Side-chain changes in an antibody Fv designed against FPRL1 inhibitory protein

The target was FPRL1 inhibitory protein from Staphylococcus aureus: FFSYEWKGLEIAKNLADQAKKDDERIDKLMKESDKNLTPYKAETVNDLYLIVKKLSQGDVKKAVVRIKDGGPRDYYTFDLTRPLEENRKNIKVVKNGEIDSITWY

The starting heavy and light variable domains were: VH: QVQLVQSGAEVKKPGSSVKVSCKASGYTLDLARLHWVRQAPGQGLEWIGVIFFLFGETAYNQKFKGRATITADKSTSTAYMELSSLRSEDTAVYYCARMERVFRIGKPPEFVWGQGTLVTVSS VL: QIQLTQSPSSLSASVGDRVTITCSASSSVSYIYWYQQKPGKAPKAWIYKTSNLQSGVPSRFSGSGSGTDYTLTISSLQPEDFATYYCQQLRFDPSTFGGGTKVEIK

Backbone model:
Amino acid sequence: FFSYEWKGLEIAKNLADQAKKDDERIDKLMKESDKNLTPYKAETVNDLYLIVKKLSQGDVKKAVVRIKDGGPRDYYTFDLTRPLEENRKNIKVVKNGEIDSITWY
Amino acid sequence: QVQLVQSGAEVKKPGSSVKVSCKASGYTLDLARLHWVRQAPGQGLEWIGVIFFLFGETAYNQKFKGRATITADKSTSTAYMELSSLRSEDTAVYYCARMERVFRIGKPPEFVWGQGTLVTVSS
Amino acid sequence: QIQLTQSPSSLSASVGDRVTITCSASSSVSYIYWYQQKPGKAPKAWIYKTSNLQSGVPSRFSGSGSGTDYTLTISSLQPEDFATYYCQQLRFDPSTFGGGTKVEIK
């Protein structure tokens, strides 16, 4: 049998591996979008957050993401001073994940 | 196409205040970051502050904090910069400018300057 | 505050010359923005995010750099390029500008 310490270490490694895979997948998608001048597509809140963070510059605290064809007031707000899990509480569903614009504050 | 149109030139006495307006056309200010910059005669550009319309937040160059007040009226798409306790060294052309930290695929950020407002402070 | 030091403060050059303007930051900034200003006029956005030309800017202009050291280059100077050029950082508040580089006809 395993000790609880060994089981905890395995769980942490799996979470880190998944985070790395998501990061690499988003990098690849963003490079293809940049090459083809097509909108970034985010399927999840995690995808949106990663895209916003990878494009962010300087000491920014908030970001607003507008979705293409989502209507003039359909946008998602991220507090970049808080962890992703806190932002996820306020964003349950990513509706039409094609990003029109991102603005940082 | 975005345009920023500023109010006309002002002549002020030391100790008074000035309020410069900046009207945006061609889109709403809801997501805008609108900056104020000044340029004294023969001098370089000096950043005064910025307003983030969506959140109603402002940030100021510490040199002007306490004297500069930046506000906006979303209903008229107009921003204002008020500078109080004027001194002769405040004589400058005052600009409003859209300097965006924005991303849109295949489109450059919009950097648009108003025409400038000359404020002359003299006794 | 981030200090931006432009070099040179002024230069004289002939039509056809290659011109290089530098902008050095006191600490790392992610990007530099360049503006062209002619006498009596508002600055015009020229280069955004270090290396991207604004619409209508001739291809003889280029920008490069990273970290603290940035350049604007004009490969073959033209009469309409005589102006003052400013760099700006937008990463930190307060935003700051370089002191400007005046490009004059020799």

The site centred on the target strand from Asp100 to Tyr105 (numbering is sequential along each chain, with no antibody scheme). In CDR-H3, heavy Arg101 and Phe103 formed backbone hydrogen bonds with this strand, while heavy Ile105 lay against target Leu37, Thr38 and Tyr40. CDR-H1 and CDR-H2 covered target Val64, Arg66 and Tyr105, and the light chain met target Gln57.

All structures and outcomes here were computed predictions, not measurements. Each candidate was compared with its parent, the best design up to that point.

Heavy p.Phe55Asp/p.Val102Leu with light p.Phe92Arg left predicted binding about the same. Heavy Asp55 exchanged the ring's packing on target Val64, Thr77 and Tyr105 for a salt bridge to target Lys62, and light Arg92 paired with target Asp59. Heavy Leu102 only grazed the strand where valine had rested on target Thr103. New charge pairs may have offset lost packing, and the parent was kept.

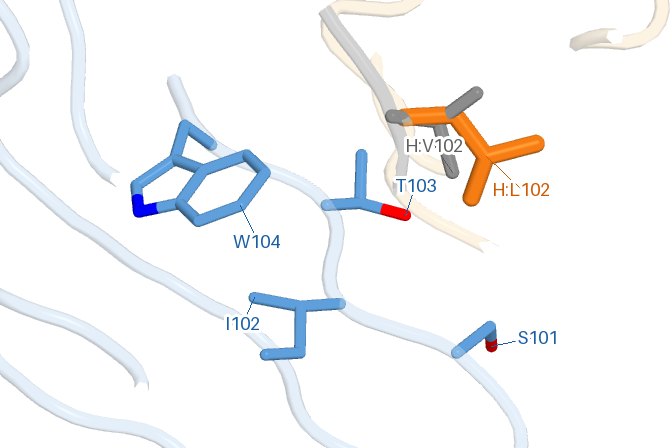
Heavy p.Val102Leu, with the old side chain in gray, the new one in orange and target Ser101 to Trp104 in blue. The close-ups each come from a single predicted structure, whose polar contacts are dashed; the description keeps to bonds found in a majority of the models.

With heavy p.Phe103Tyr and light p.Tyr31Phe, predicted binding was probably weaker. In the parent, heavy Phe103 sat among target Tyr40, Leu55, Ile102 and Trp104, and light Tyr31 hydrogen-bonded to target Gln57. One ring gained a hydroxyl and the other lost one, but the candidate could not be placed reliably, so neither could be blamed.

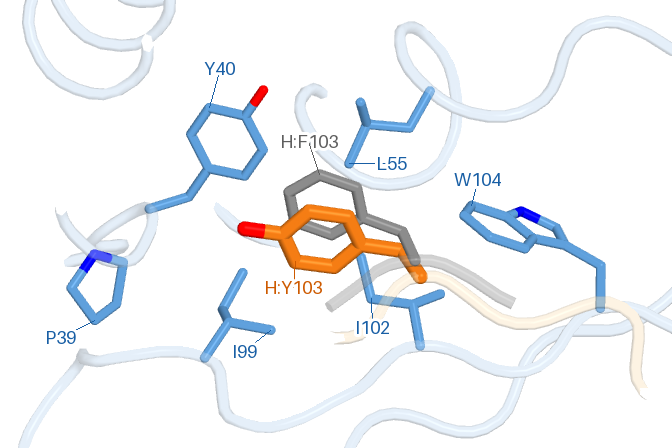
Heavy p.Phe103Tyr among target Tyr40, Leu55, Ile99, Ile102 and Trp104.

Heavy p.Arg101Leu/p.Ile105Asn weakened predicted binding, and no dependable complex emerged. Heavy Arg101 had bonded to target Trp104 through its backbone, which leucine could also do. The likelier cost was putting a polar amide where heavy Ile105 had covered target Leu37, Thr38 and Tyr40.

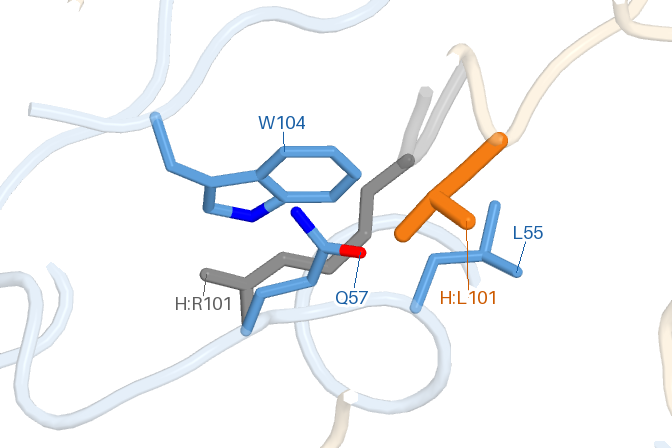
Heavy p.Arg101Leu near target Leu55, Gln57 and Trp104, with the old binder laid onto the new pose.

Heavy p.Phe103Tyr/p.Ile105Phe gave stronger predicted binding and became the parent. Heavy Tyr103 kept the old ring's contacts and backbone bond while also reaching target Ile99. Heavy Phe105 still covered target Leu37 and Thr38 but met Pro39 in place of Tyr40, and the light chain added packing on target Gln57 and Gly58. Aromatic rings often stack well on proline, which may have helped, although neither substitution was tested alone.

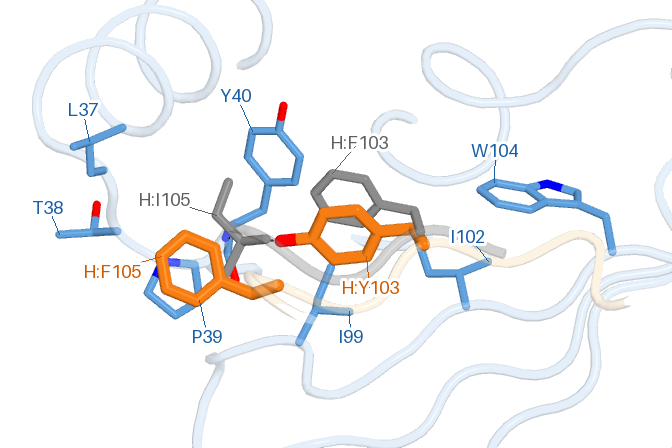
Heavy p.Phe103Tyr/p.Ile105Phe beside target Leu37 to Tyr40, Ile99, Ile102 and Trp104.

For heavy p.Arg101Leu/p.Val102Ile with light p.Arg91Ser, predicted binding was slightly stronger, and all three were carried forward. Heavy Leu101 lost arginine's contact with target Val60 but preserved the backbone bond to target Trp104, while heavy Ile102 only brushed the strand. Light Ser91 traded packing on target Gln57 for a backbone bond to target Asp59, perhaps because a smaller residue let the loops approach. Tolerance of heavy Leu101 also pointed toward heavy Asn105 as the earlier problem.

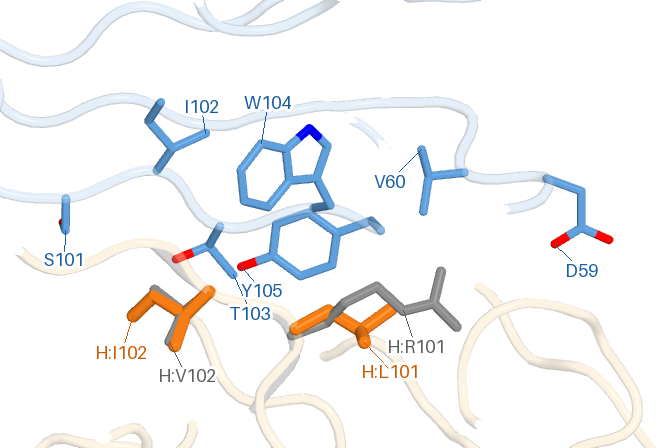
Heavy p.Arg101Leu/p.Val102Ile with target Asp59, Val60 and Ser101 to Tyr105.

Heavy p.Leu31Asn/p.Phe55Pro/p.Tyr103Phe made predicted binding far weaker. Heavy Leu31 had made a backbone hydrogen bond to target Tyr105, and heavy Phe55 had spanned target Lys62, Val64, Thr77 and Tyr105. No trustworthy structure showed what replaced these contacts. Since the starting design accommodated heavy Phe103, proline was a reasonable suspect: it removed a broad surface and constrained the CDR-H2 backbone.

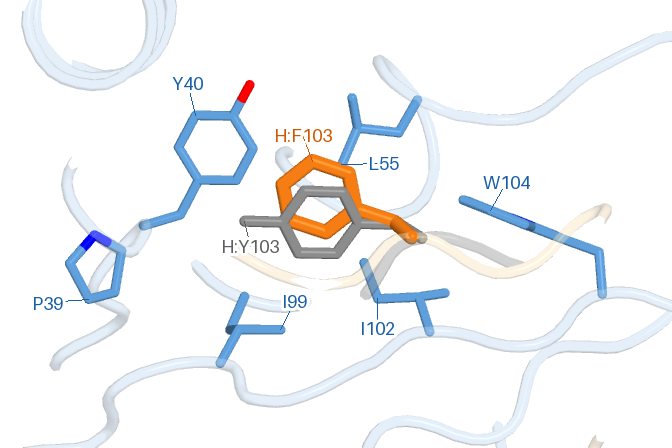
Heavy p.Tyr103Phe among target Tyr40, Leu55, Ile99, Ile102 and Trp104.

After heavy p.Leu31His/p.Phe52Ile/p.Phe105Asn, predicted binding was much weaker and the binder's placement uncertain. The candidate removed the ring of heavy Phe52 from target Tyr105 and that of heavy Phe105 from target Leu37 to Pro39. Losing aromatic packing on both sides of the site was a plausible cause, though the histidine could also have contributed.

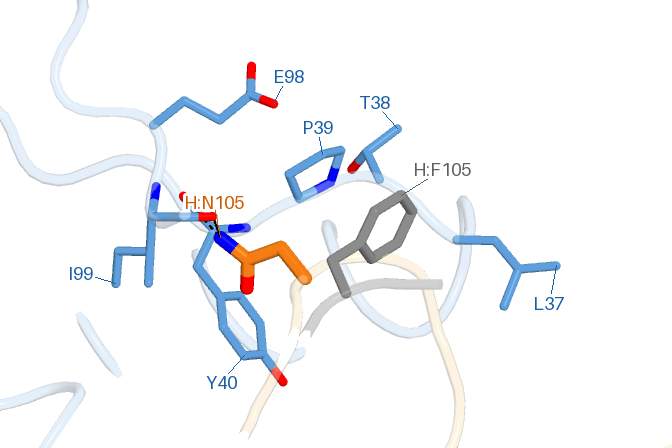
Heavy p.Phe105Asn near target Leu37 to Tyr40, Glu98 and Ile99.

Heavy p.Arg33Gly/p.Phe105Gln with light p.Tyr31Gln also weakened predicted binding sharply. The original side chains had rested on target Tyr105, the Leu37 to Pro39 loop and Gln57, respectively. Glycine has no side chain and glutamine is a flexible, polar replacement for a ring, so lost packing seemed likely, but the model was too uncertain to show it.

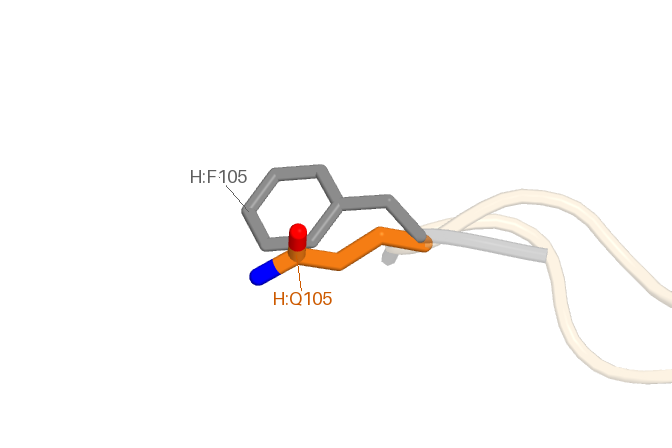
Heavy p.Phe105Gln with the old binder laid onto the new pose and no target residue close enough to draw.

The candidate carrying heavy p.Leu31Asp/p.Ile102Phe/p.Phe105Pro was predicted to bind more weakly. Heavy Asp31 gained a salt bridge to target Arg66, but heavy Phe102 made only glancing contact despite its size. Heavy Pro105 held target Pro39 while releasing Leu37 and Thr38, and light Ser91 lost its bond to target Asp59. The new charge pair apparently could not make up for these losses.

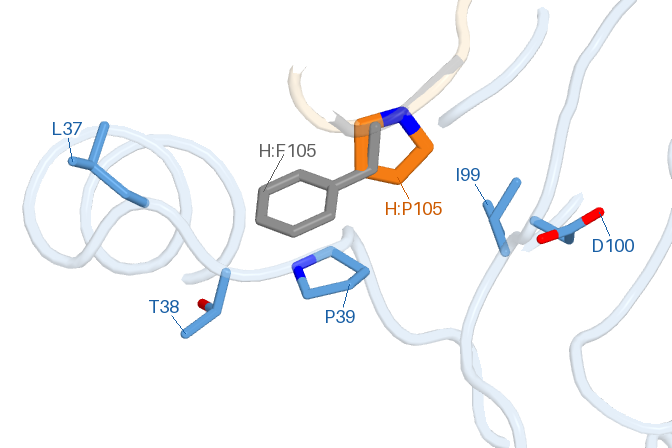
Heavy p.Phe105Pro beside target Leu37 to Pro39, Ile99 and Asp100.

Heavy p.Leu31Val/p.Phe105Ala with light p.Ser91His produced weaker predicted binding. Heavy Val31 shifted to target Tyr75 and Thr103, and light His91 met target Lys61 instead of Asp59. Heavy Ala105 gained a backbone bond to target Asp100 but packed only against Pro39, while heavy Phe55 came away from target Lys62, Val64 and Tyr105. Reduced packing may again have outweighed new polar contacts, including a salt bridge from heavy Asp30 to target Arg66.

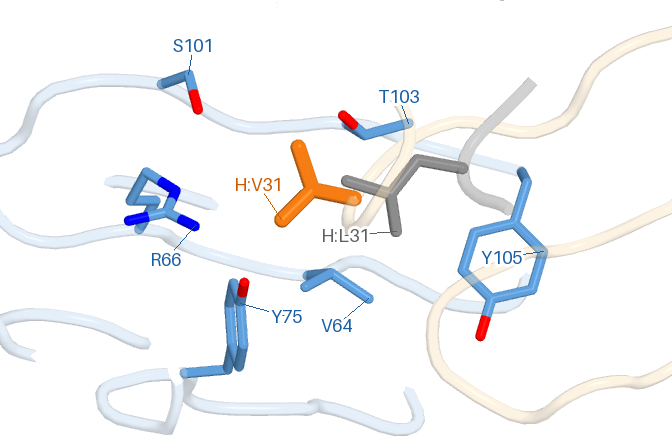
Heavy p.Leu31Val near target Arg66, Tyr75, Thr103 and Tyr105.

With heavy p.Leu31Val/p.Ile102Thr and light p.Asp93Arg, predicted binding hardly changed, so the parent stayed. Heavy Thr102 settled against target Thr103 and light Arg93 made a backbone bond to target Asp59. These gains possibly balanced the missing backbone bond at heavy Val31 and reduced packing by heavy Phe55 and Tyr103. Valine thus seemed unlikely to explain the preceding decline by itself.

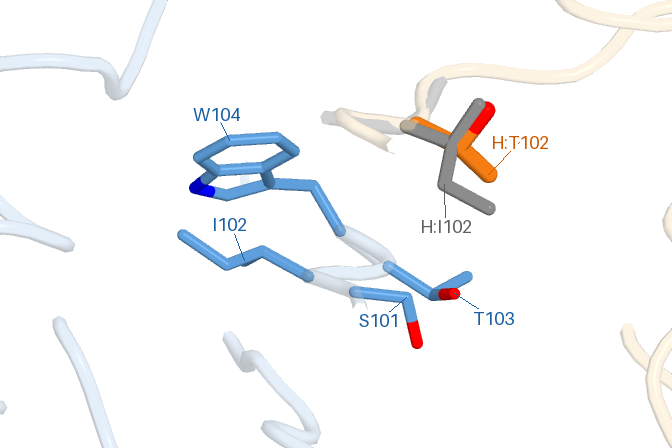
Heavy p.Ile102Thr alongside target Ser101 to Trp104.

Heavy p.Leu31Asn/p.Phe55Leu with light p.Tyr31Phe strengthened predicted binding, making this the new parent. Heavy Asn31 hydrogen-bonded to target Arg66 and Ser101, partners suited to an amide that can both accept and donate. Heavy Leu55 kept target Tyr105 and exchanged its other contacts for Tyr75, while heavy Phe52 gained target Val64 and Thr103. Light Phe31 still lay on target Gln57 without a hydroxyl. Together these changes seemed to outweigh losses such as the salt bridge between heavy Glu57 and target Lys62, though no single substitution could take the credit.

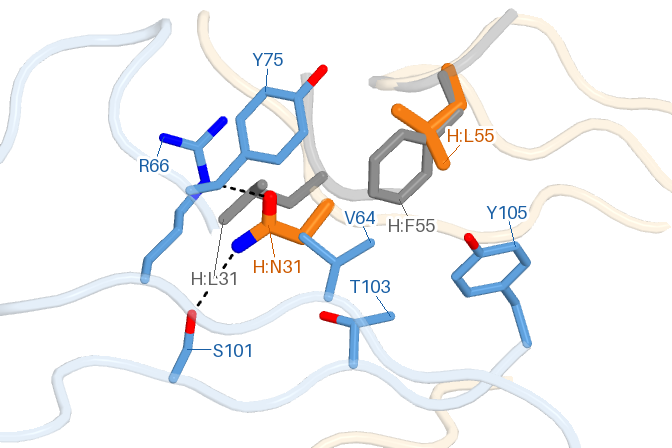
Heavy p.Leu31Asn/p.Phe55Leu near target Val64, Arg66, Tyr75, Ser101 and Tyr105, with the old binder laid onto the new pose.

Heavy p.Arg33Leu/p.Pro108Lys made little difference to predicted binding and was not kept. Heavy Leu33 leaned on target Thr103 where arginine had met Tyr105, and heavy position 108 had no consistent target contact before or after. The salt bridge from heavy Glu57 returned, but heavy Asn31 lost its bond to target Ser101, suggesting a roughly even exchange.

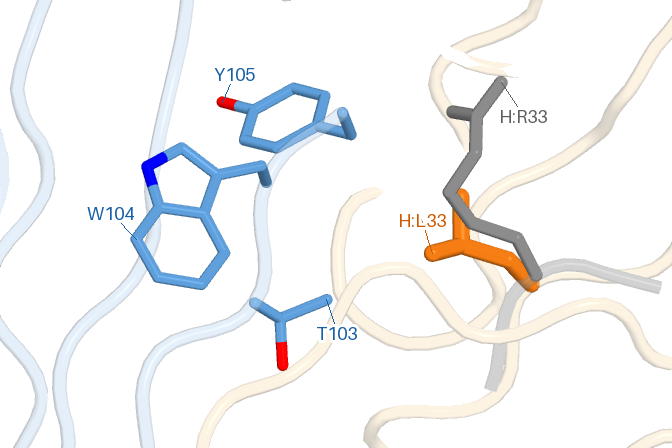
Heavy p.Arg33Leu beside target Thr103, Trp104 and Tyr105.

For heavy p.Arg33Leu/p.Met99Val/p.Pro108Lys, predicted binding was weaker than the parent's. Heavy Leu33 stayed on target Tyr105 this time. Only heavy Val99 distinguished this sequence from the previous candidate, which implicated it, yet neither it nor methionine steadily touched the target. The branched side chain may have altered support at the base of CDR-H3, consistent with heavy Arg104 slipping off target Ser101.

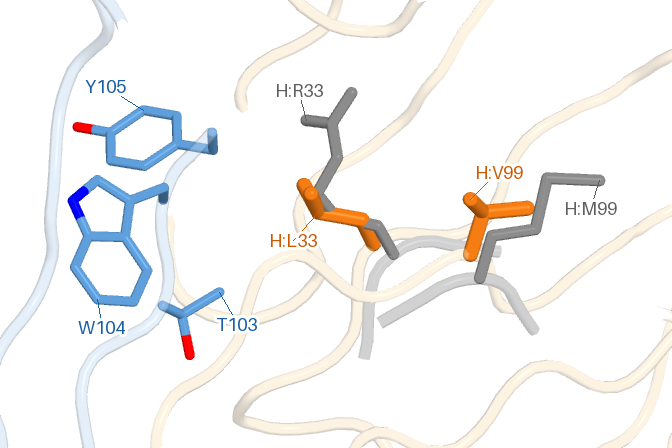
Heavy p.Arg33Leu/p.Met99Val with target Thr103, Trp104 and Tyr105.

Heavy p.Arg33Leu/p.Pro108Lys/p.Phe111Tyr likewise led to weaker predicted binding. Heavy Leu33 lay against target Thr103, and heavy Leu55 lost target Tyr75. The sole addition to the neutral pair was a hydroxyl at heavy position 111, where neither ring consistently reached the target. Direct contacts did not explain its cost, so an effect on loop support was only a possibility.

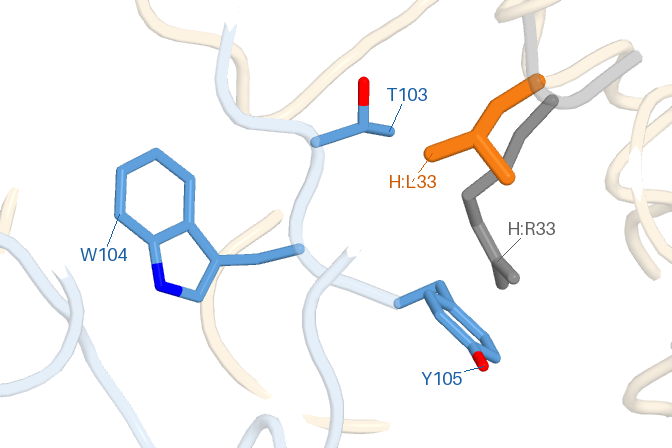
Heavy p.Arg33Leu near target Thr103 to Tyr105.

Combining heavy p.Tyr103Leu with light p.Val29Lys/p.Ser30Leu left predicted binding far weaker, with no reliable arrangement of the complex. Heavy Tyr103 had fitted among target Tyr40, Leu55, Ile102 and Trp104, where leucine may have been a poor substitute for a flat ring. Light Ser30 had hydrogen-bonded to target Gln57 and Asp59, with light Val29 just brushing the latter, so disruption of CDR-L1 was also plausible.

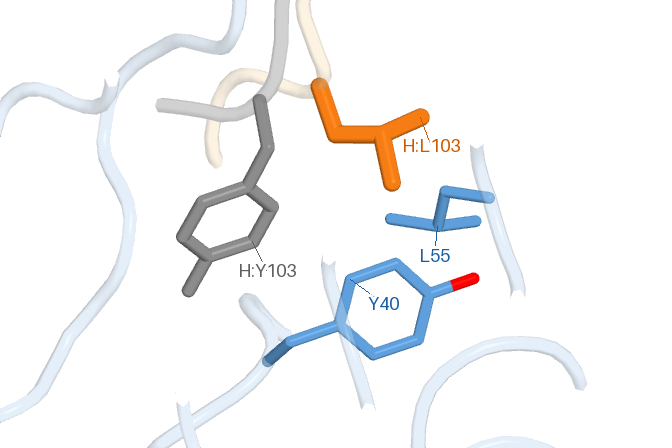
Heavy p.Tyr103Leu near target Tyr40 and Leu55, with the old binder laid onto the new pose.

Heavy p.Tyr103Met/p.Phe105Leu with light p.Phe92Trp greatly weakened predicted binding. Both CDR-H3 rings were removed from their hydrophobic patches, and a bulkier ring replaced the one lying on target Asp59. The new contacts could not be assigned with confidence. The result suggested that hydrophobicity without aromatic shape was insufficient, although the tryptophan might have shared the blame.

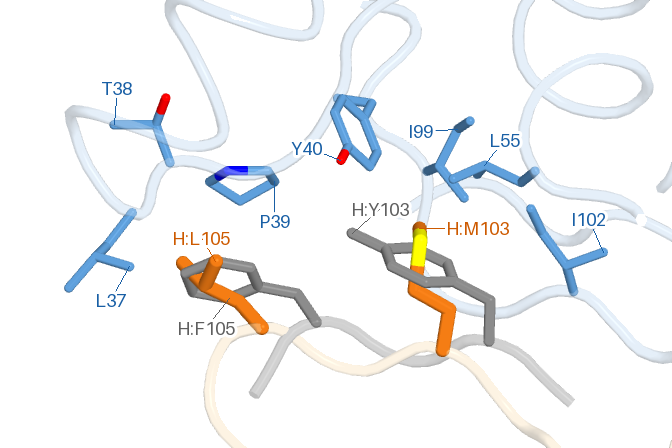
Heavy p.Tyr103Met/p.Phe105Leu beside target Leu37 to Tyr40, Leu55, Ile99 and Ile102.

The best design overall carried heavy p.Leu31Asn/p.Phe55Leu/p.Arg101Leu/p.Val102Ile/p.Phe103Tyr/p.Ile105Phe and light p.Tyr31Phe/p.Arg91Ser. Its predicted binding was far stronger than the starting design's, and its interface was modelled with moderate confidence.

Its sequences were: VH: QVQLVQSGAEVKKPGSSVKVSCKASGYTLDNARLHWVRQAPGQGLEWIGVIFFLLGETAYNQKFKGRATITADKSTSTAYMELSSLRSEDTAVYYCARMELIYRFGKPPEFVWGQGTLVTVSS VL: QIQLTQSPSSLSASVGDRVTITCSASSSVSFIYWYQQKPGKAPKAWIYKTSNLQSGVPSRFSGSGSGTDYTLTISSLQPEDFATYYCQQLSFDPSTFGGGTKVEIK

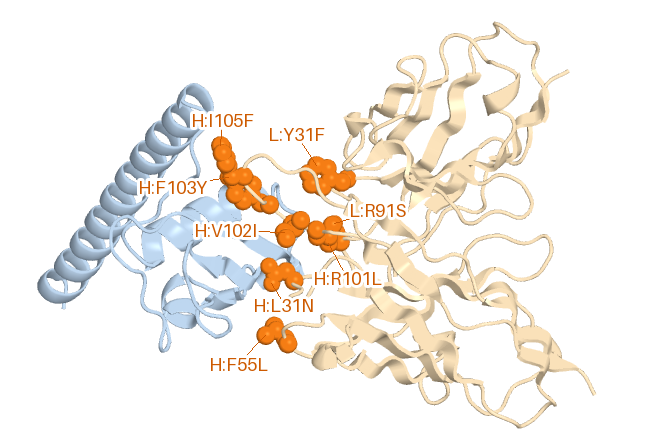
The whole final complex, with the target in pale blue, the binder in pale orange and side chains that differ from the start as orange spheres.

For this target, the predictions favored a CDR-H3 that paired with the terminal strand, with the backbones of heavy positions 101 and 103 bonding to target Trp104 and Ile102. They favored aromatic rings alongside that pairing: heavy Tyr103 among target Tyr40, Leu55, Ile102 and Trp104, and heavy Phe105 over target Leu37 to Pro39. Heavy position 102 was more permissive, accommodating valine, leucine, isoleucine or threonine.

Around that core, the preferred combination placed a small amide at heavy position 31 near target Arg66 and Ser101, and hydrophobic side chains at heavy positions 52, 54 and 55 across target Val64, Tyr75 and Tyr105. On the target loop from Gln57 to Asp59, light Ser30 and Ser91 supplied hydrogen bonds while light Phe31 and Phe92 supplied packing.

The predictions argued against non-aromatic residues at heavy position 103, small or polar ones at heavy 105 and proline at heavy 55, though all were tested alongside other substitutions. Heavy Val99 and Tyr111 were also disfavored in the background tested, despite lacking steady target contacts. New salt bridges brought no net predicted gain when hydrophobic packing was given up with them.